# A minibinder for an FkbM family methyltransferase

The target is an FkbM family methyltransferase from Saccharopolyspora karakumensis.

Target sequence: MLRGLGVRTPADVADANVGLFSLFLKQECPGARILAFEPIPATHRALVENLENHGATGVEVVRAALGRRPEARVSFTFYPALHGNSTRYPEQKKINQELIVEQIGPAAVDRIMGGVEVEAEVRRLSDALRDWAPEGPIDLLKIDVEGAELEVVEGLDPSDWRRVRQCVLEVQDLDGRVDAVLGLIDAHGFTATTERAPDIPDVLRQSMVYATR

Starting binder sequence: DDDVRDLRNFFRAWHLIRRVFEYTSIPGFDKDDDDDVDDLIRRFFEIAIERYRRDDDDDDDDDDDDDDEVLRRVRSFAPIDIDVFEFNRALLRR

Backbone model:
């Protein structure tokens, strides 16, 4: 049994996308309870349909993003061709856009990276946890929120941090962001290791942070 | 130590799976592929697996169990993921 993943009350924060991670986690841990967040309406619909089509149970889906504080309406950039790339910080995708232009040309990039603005709610993770599981361990907290990782971390109260056994973040290291994440994780008593995200070009600076205790 | 190893192996497998999904979601990639989308998705999984093995050749022979575990998870997920990829491609083409 994978102890690192737990099976009881994982919180899968953001990057629920169209449900691939939730389906993969349920395959490994069929008894896992999952709390998933997907703020973008079109992506949320696909997520719900994929979970139903594959008979995934024990997954609660919240149509909101996570952040430092509650916000009723925040602008996100949704990329219809790339559901997993939605972000409230589209300017941070510029490095990826420049690399893609070199491969396929600017006209094709405009079609793929043609984003539209969509409004979504932002909630604090601790507030959502109170509704879902007010007590007990959280075996896995996965954070991959396309530039809002620090805001998600700051939206989790110290008492809820003490419930978390494992935390995994996917962080693009822009402006010292990995070091900032490591500092926050360390302040909550975790030991962290990092590695480059597999199969991603080094120029994208994508890192995985694995925090355990 | 074993907890971090297990966690890392699980997320390495997740990254390979996600890469296949992102690759099949690029518009224009397979517009002419009426032939067999399932076979195409399987080929992308095999390509991703082959790249993973090549990139890890410099490590050491004593970590082959980790690579085998990562790839076992990827191969085990591929049959389920075919329906999800088809649905997501159809949704994106709308």
């Amino acid at each position: 049994m994978l102890r690192g993943l737990g099976v009881r009350t994982p919180a899968d924060v953001a990057d629920a996308n169209v449900g691939l991670f939730s389906l993969f986690l349920k395959q490994e841990c069929p008894g896992a309870r999952i709390l998933a967040f997907e703020p973008i309406p079109a992506t949320h619909r696909a997520l719900v349909e994929n979970l139903e089509n594959h008979g995934a149970t024990g997954v609660e889906v919240v149509r909101a993003a996570l952040g430092r504080r509650p916000e009723a309406r925040v602008s996100f950039t949704f990329y219809p061709a790339l559901h997993g790339n939605s972000t409230r910080y589209p300017e941070q995708k510029k490095i990826n856009q420049e690399l893609i232009v070199e491969q396929i040309g600017p006209a094709a990039v405009d079609r793929i990276m043609g984003g539209v603005e969509v409004e979504a709610e932002v909630r604090r993770l601790s507030d959502a946890l109170r509704d879902w599981a007010p007590e007990g361990p959280i075996d896995l907290l996965k954070i991959d929120v396309e530039g809002a990782e620090l805001e998600v971390v700051e939206g989790l109260d110290p008492s809820d941090w003490r419930r978390v056994r494992q935390c995994v973040l996917e962080v693009q290291d822009l402006d010292g962001r990995v070091d900032a994440v490591l500092g926050l994780i360390d302040a909550h008593g975790f030991t962290a290791t990092t590695e480059r995200a597999p199969d991603i070009p080094d120029v994208l600076r994508q890192s995985m942070v694995y925090a355990t205790r | 130590d074993d907890d971090v190893r297990d966690l890392r192996n699980f997320f390495r497998a997740w990254h390979l799976i996600r890469r296949v999904f992102e690759y099949t979601s690029i518009p224009g990639f397979d517009k002419d592929d009426d032939d067999d989308v399932d076979d195409l998705i399987r080929r992308f999984f095999e390509i991703a697996i082959e790249r993973y093995r090549r990139d890890d050749d410099d490590d050491d022979d004593d970590d082959d169990d980790d690579d085998d575990e990562v790839l076992r998870r990827v191969r085990s997920f591929a049959p389920i993921d075919i329906d999800v990829f088809e649905f997501n491609r159809a949704l994106l083409r709308r």

All structures here are computed, and every change in binding reflects how a prediction rates that variant's interface, not a measurement.

## The first helix and the following loop

What do Leu7Gln and Phe10Val do to the starting binder? In its first helix, Leu7 rests against the target's Gln166, Val168 and Tyr210, and Phe10 against Leu2, Phe21, Phe24, Leu25 and Glu28. The pair is predicted to weaken binding, so the start remains the reference, the best design so far. Gln7 loses Gln166, and Val10 keeps only Leu2 and Phe24. Either added polarity or lost bulk could hurt on these largely hydrophobic surfaces.

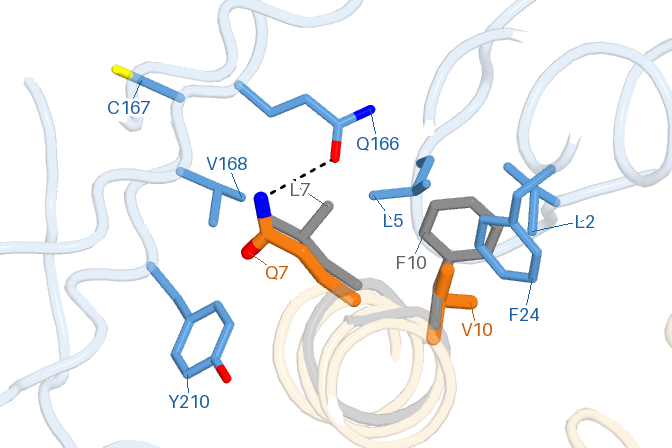
Leu7Gln and Phe10Val near the target's Phe24, Val168 and Tyr210, with old side chains gray, new ones orange and target residues blue. Only one of the repeated predictions is pictured each time, with dashes for its possible hydrogen bonds; the text follows the consensus of the predictions, so the two can differ.

How does Ile26Leu fare? This binder loop residue only grazes the target's Ile112. The variant scores above the reference and replaces it. Leu26 meets the target's Gln103, and the binder shifts, bringing its Ile80 against Leu23 and His54 and its Ile82 against Asn50. The gain may owe as much to this repositioning as to the leucine itself.

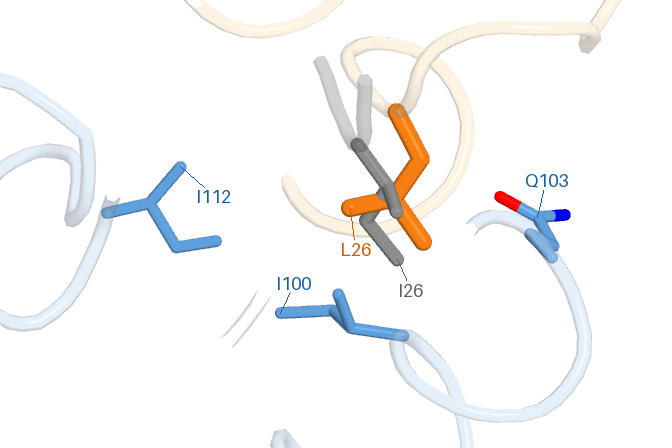
Ile26Leu with the target's Ile100, Gln103 and Ile112.

## The third helix and its neighbors in the first

What happens with Ser76Lys and Phe87His? In the binder's third helix, Ser76 hydrogen-bonds to the target's Gln27, while Phe87 now just brushes Pro80. Together the mutations are predicted to strengthen binding, and both are carried forward. The pose moves again: Lys76 lies along Gln27, and His87 hydrogen-bonds to Glu49 and Asn53. Histidine plausibly suits this polar patch better than phenylalanine, though the round cannot separate the two mutations.

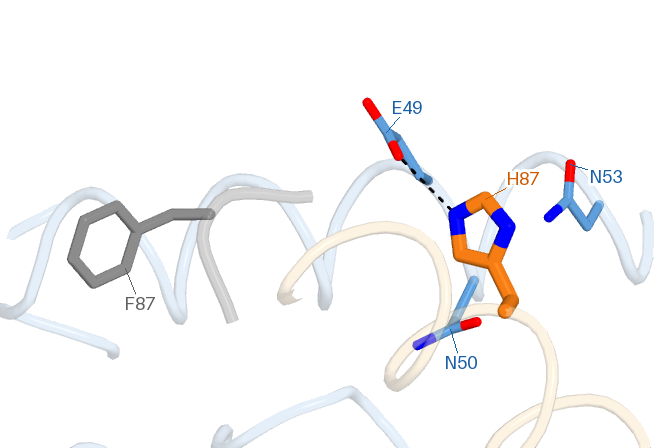
Phe87His with the target's Glu49, Asn50 and Asn53, the old binder overlaid on the new pose.

What comes of Phe10Leu with Phe11Leu? Binder Phe10 covers the patch around the target's Phe24, and Phe11 sits among Phe21, Leu140, Lys142, Val168, Met208 and Tyr210. This design scores below the reference and is dropped. Both leucines lose the target's Phe21; Leu10 also gives up Leu25, and Leu11 gives up Leu140 and Met208. Leucine is hydrophobic but seems too small to replace these rings.

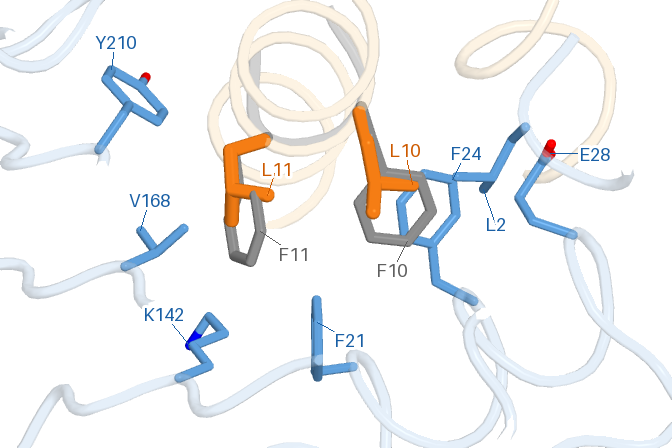
Phe10Leu and Phe11Leu with the target's Phe21, Phe24, Val168 and Tyr210.

How do Phe10Val, Ala13Phe and Phe77Leu perform together? Binder Phe10 and Ala13 both touch the target's Phe24, as does Phe77, which also reaches Leu20, Leu23 and Gln27. Predicted binding weakens sharply, and the reference stays. Val10 touches only Leu5 and Phe24, and Leu77 loses Leu20 and Leu23. Phe13 adds a contact with Leu2, apparently too little to offset two missing rings.

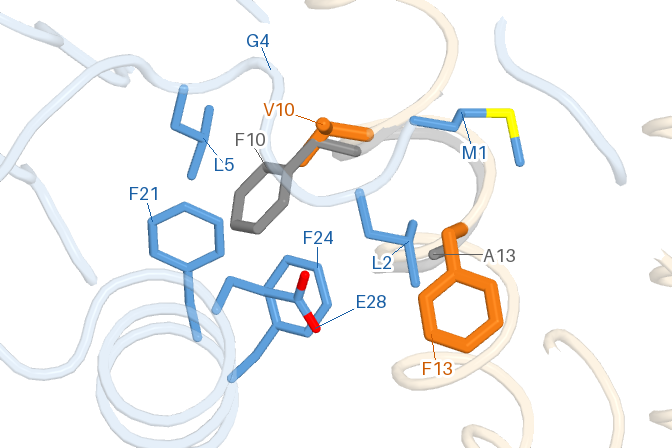
Phe10Val and Ala13Phe near the target's Leu2, Leu5, Phe21 and Phe24.

What about Phe10Asn and His87Leu? Binder Phe10 spans the target's Leu2, Phe21, Phe24, Leu25 and Glu28, while His87 bonds to Glu49 and Asn53. The result scores far below the reference and is discarded. In a shifted pose, Asn10 retains just Leu2, and Leu87 leans on Asn50 without the hydrogen bonds. Each probably mismatches its site, one polar on a hydrophobic patch and the other the reverse.

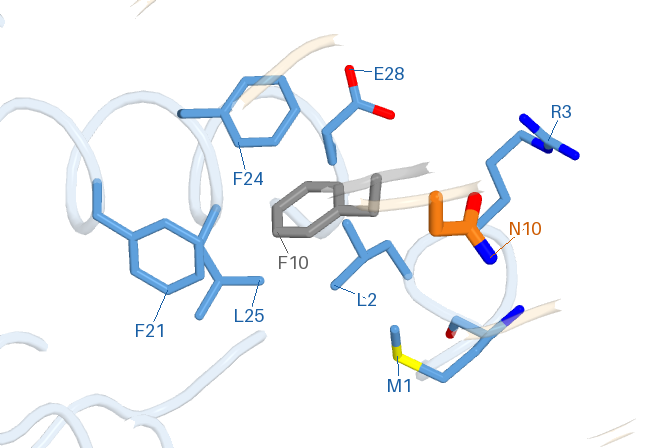
Phe10Asn with the target's Leu2, Phe21, Phe24, Leu25 and Glu28.

What is the effect of Phe77Met alone? The binder's ring contacts the target's Leu20, Leu23, Phe24 and Gln27. The mutation is predicted to weaken binding and is not kept. Met77 loses Leu23 and Gln27, and binder His87 loses its bond to Asn53. Like leucine earlier, methionine seems unable to cover this helix face as broadly as a ring does.

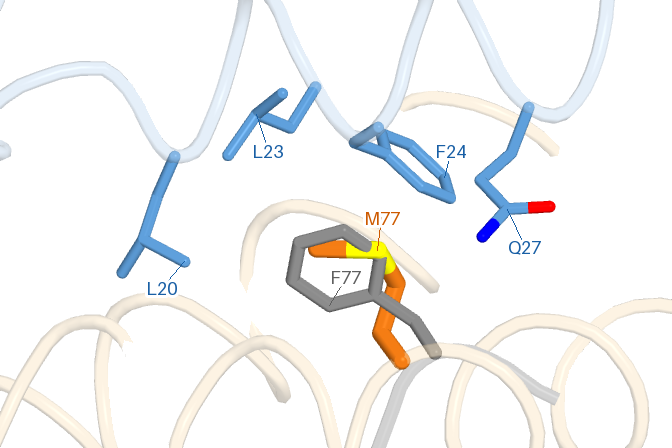
Phe77Met with the target's Leu20, Leu23, Phe24 and Gln27.

## Around the target's loops

How does Ser25Tyr compare? At the end of the binder's first helix, Ser25 makes only glancing contact with the target's Ala81. The variant scores below the reference, which stands. Tyr25 reaches the target's His83, but binder Arg19 leaves Ile200 and binder Asn88 leaves Val18. The bulky ring may disturb the fit elsewhere.

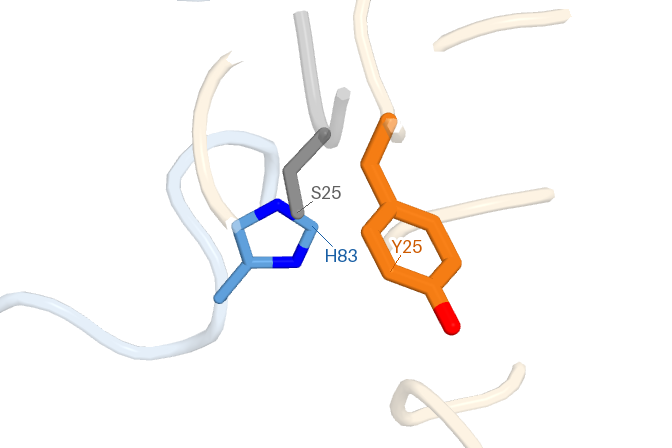
Ser25Tyr beside the target's His83.

Where do Trp14Phe, Phe21Tyr and Asp30Phe lead? Binder Trp14 touches the target's Leu20, Phe21 and Phe24, binder Phe21 touches Val18 and Leu20, and Asp30, in a loop, has no lasting partner. The trio is predicted to strengthen binding and becomes the reference. Phe14 and Tyr21 keep the same partners, and Phe30 stays off the target. Elsewhere, binder Pro27 gains Ala81 and His15 loses Glu170. These contacts neither explain the gain nor single out a mutation.

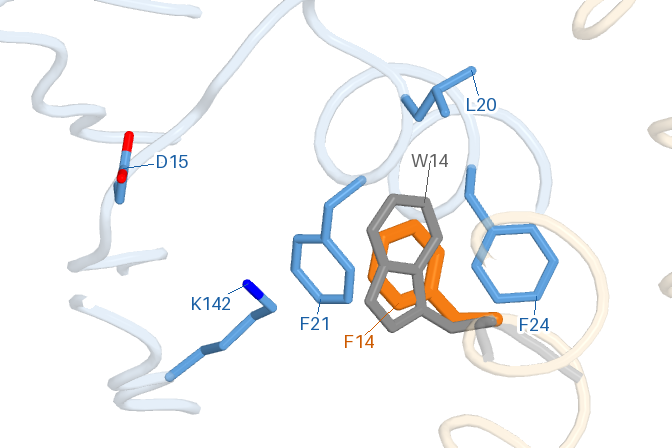
Trp14Phe with the target's Leu20, Phe21, Phe24 and Lys142.

What follows from Asp32Gly and Leu92Ala? Binder Asp32, in a loop, holds no regular contact, and Leu92, late in the third helix, skims the target's Pro80 and His83. The design scores about level with the reference and is not adopted. Neither new residue engages the target steadily, suggesting that the old side chains contribute little.

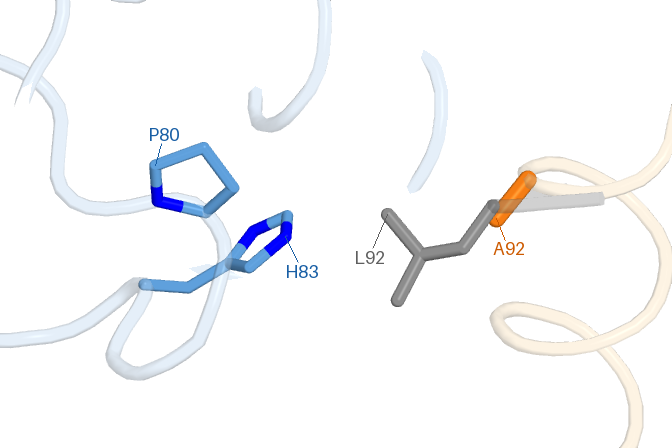
Leu92Ala near the target's Pro80 and His83.

And Glu22Met? Binder Glu22, in the first helix, has no stable partner on the target. Predicted binding is essentially unchanged, so the reference holds. Met22 only grazes the target's Asn85, probably too lightly for its hydrophobic surface to matter.

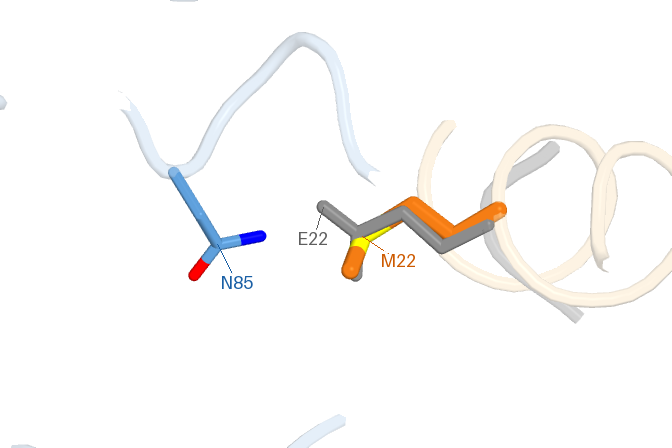
Glu22Met near the target's Asn85.

## Along the first helix

How do Phe11Leu and Ala13Phe behave as a pair? Binder Phe11 occupies the pocket formed by the target's Phe21, Leu140, Lys142, Val168, Met208 and Tyr210, and Ala13 touches Phe24. They score far below the reference and are set aside. Leu11 again loses Phe21, Leu140 and Met208, while Phe13 finds no consistent contact. An underfilled pocket is a likely cause, and the ring at 13 may add to the cost.

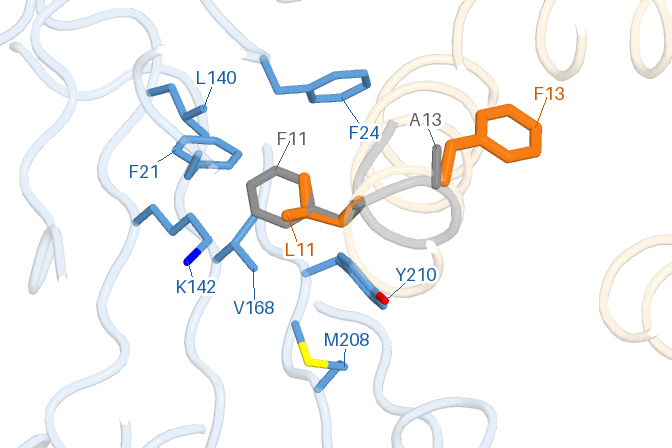
Phe11Leu and Ala13Phe with the target's Phe21, Phe24, Leu140 and Met208.

What do Phe11Tyr and Ile80Phe bring? Binder Phe11 sits in that same pocket, and Ile80, in the third helix, meets the target's Leu23 and His54. The combination is predicted to weaken binding greatly, leaving the reference in place. Tyr11 gains a hydrogen bond to Glu170 but loses Leu140, and Phe80 keeps isoleucine's partners. Burying a hydroxyl may cost more than its bond repays, or the ring at 80 may crowd its site.

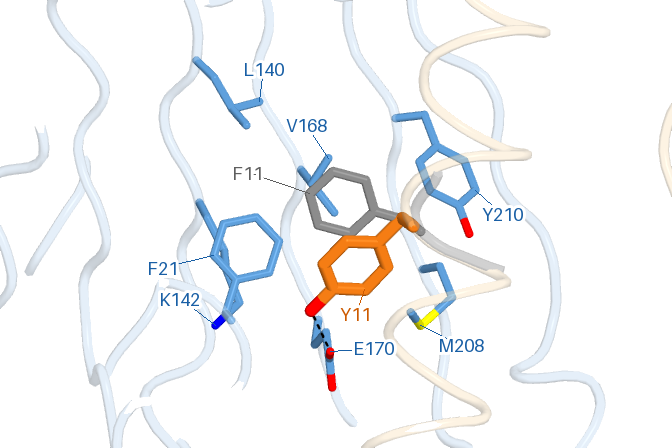
Phe11Tyr with the target's Leu140, Lys142, Glu170 and Tyr210.

How does Ser25Tyr do on the current reference? Binder Ser25 still only brushes the target's Ala81. Once more the variant scores below the reference and is dropped. Tyr25 now hydrogen-bonds to the backbone of Ala81 and nestles against Ala81, Leu82 and His83, while binder Pro27 loses Ala81. In both rounds the ring's new contacts come with losses elsewhere, which may outweigh them.

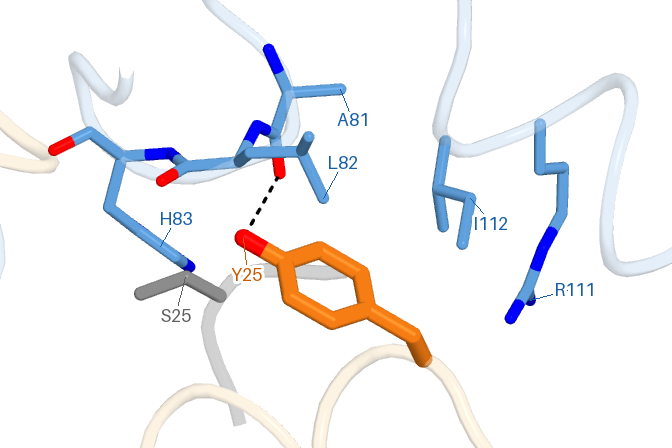
Ser25Tyr with the target's Ala81, Leu82 and His83, the old binder overlaid on the new pose.

What results from Phe10Val with Ile17Met? Binder Phe10 reaches the target's Leu2, Phe21, Phe24, Leu25 and Glu28, and Ile17 touches Phe24. Predicted binding drops steeply, and neither mutation is kept. Met17 preserves its contact, but Val10 is left with Phe24 alone. Losing the ring is the likelier cause, although position 10 is never mutated on its own.

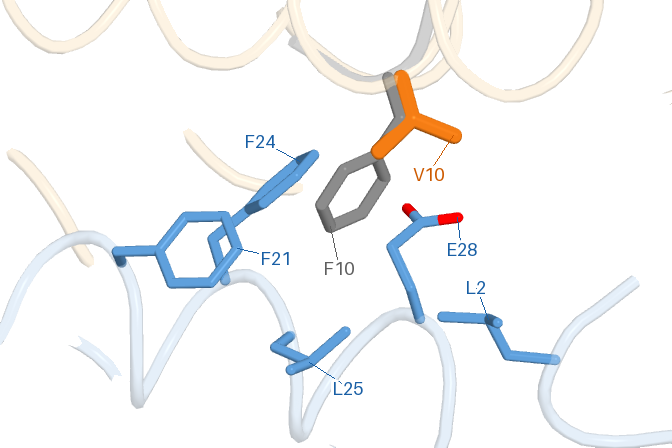
Phe10Val with the target's Leu2, Phe21, Phe24, Leu25 and Glu28.

## The interface as a whole

The best design carries Trp14Phe, Phe21Tyr, Ile26Leu, Asp30Phe, Ser76Lys and Phe87His. It scores far above the start, and its interface is predicted with confidence.

Final binder sequence: DDDVRDLRNFFRAFHLIRRVYEYTSLPGFFKDDDDDVDDLIRRFFEIAIERYRRDDDDDDDDDDDDDDEVLRRVRKFAPIDIDVFEHNRALLRR

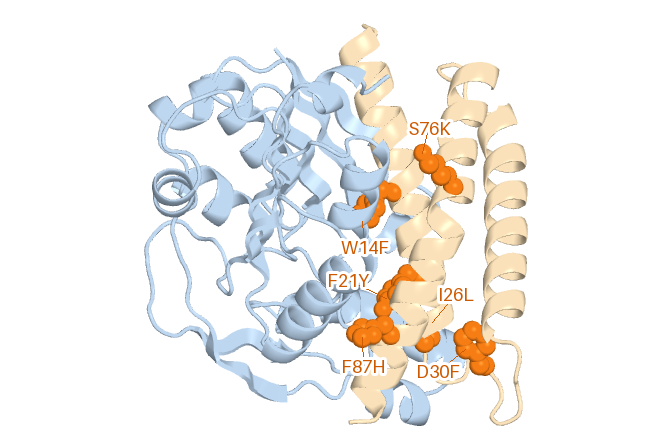
The final complex, with the target pale blue, the binder pale orange and side chains that differ from the start as orange spheres.

What does this target want from a binder? The predictions favor aromatic rings around the target's Leu20, Phe21 and Phe24. Binder Phe10 and Phe77 cover that helix, and Phe11 fills the neighboring pocket by Leu140, Val168 and Met208. Every variant replacing any of these scores lower, though only Phe77 is tested alone. Rings at binder positions 14 and 21 and hydrophobic Leu7, Ile17 and Ile80 extend this core.

Around it, the favored design matches polar groups: binder Arg12 pairs with the target's Glu195, Arg18 with Asp144 and Glu170, and Arg73 with Glu28, while His87 hydrogen-bonds to Glu49 and Asn53. In the loop, leucine is preferred to isoleucine at 26.

The predictions argue against smaller or more polar side chains at the core phenylalanines and against tyrosine at 25. Less directly, they disfavor phenylalanine at 13 and 80 and leucine at 87. The mutations tried at 22, 32 and 92 make little predicted difference.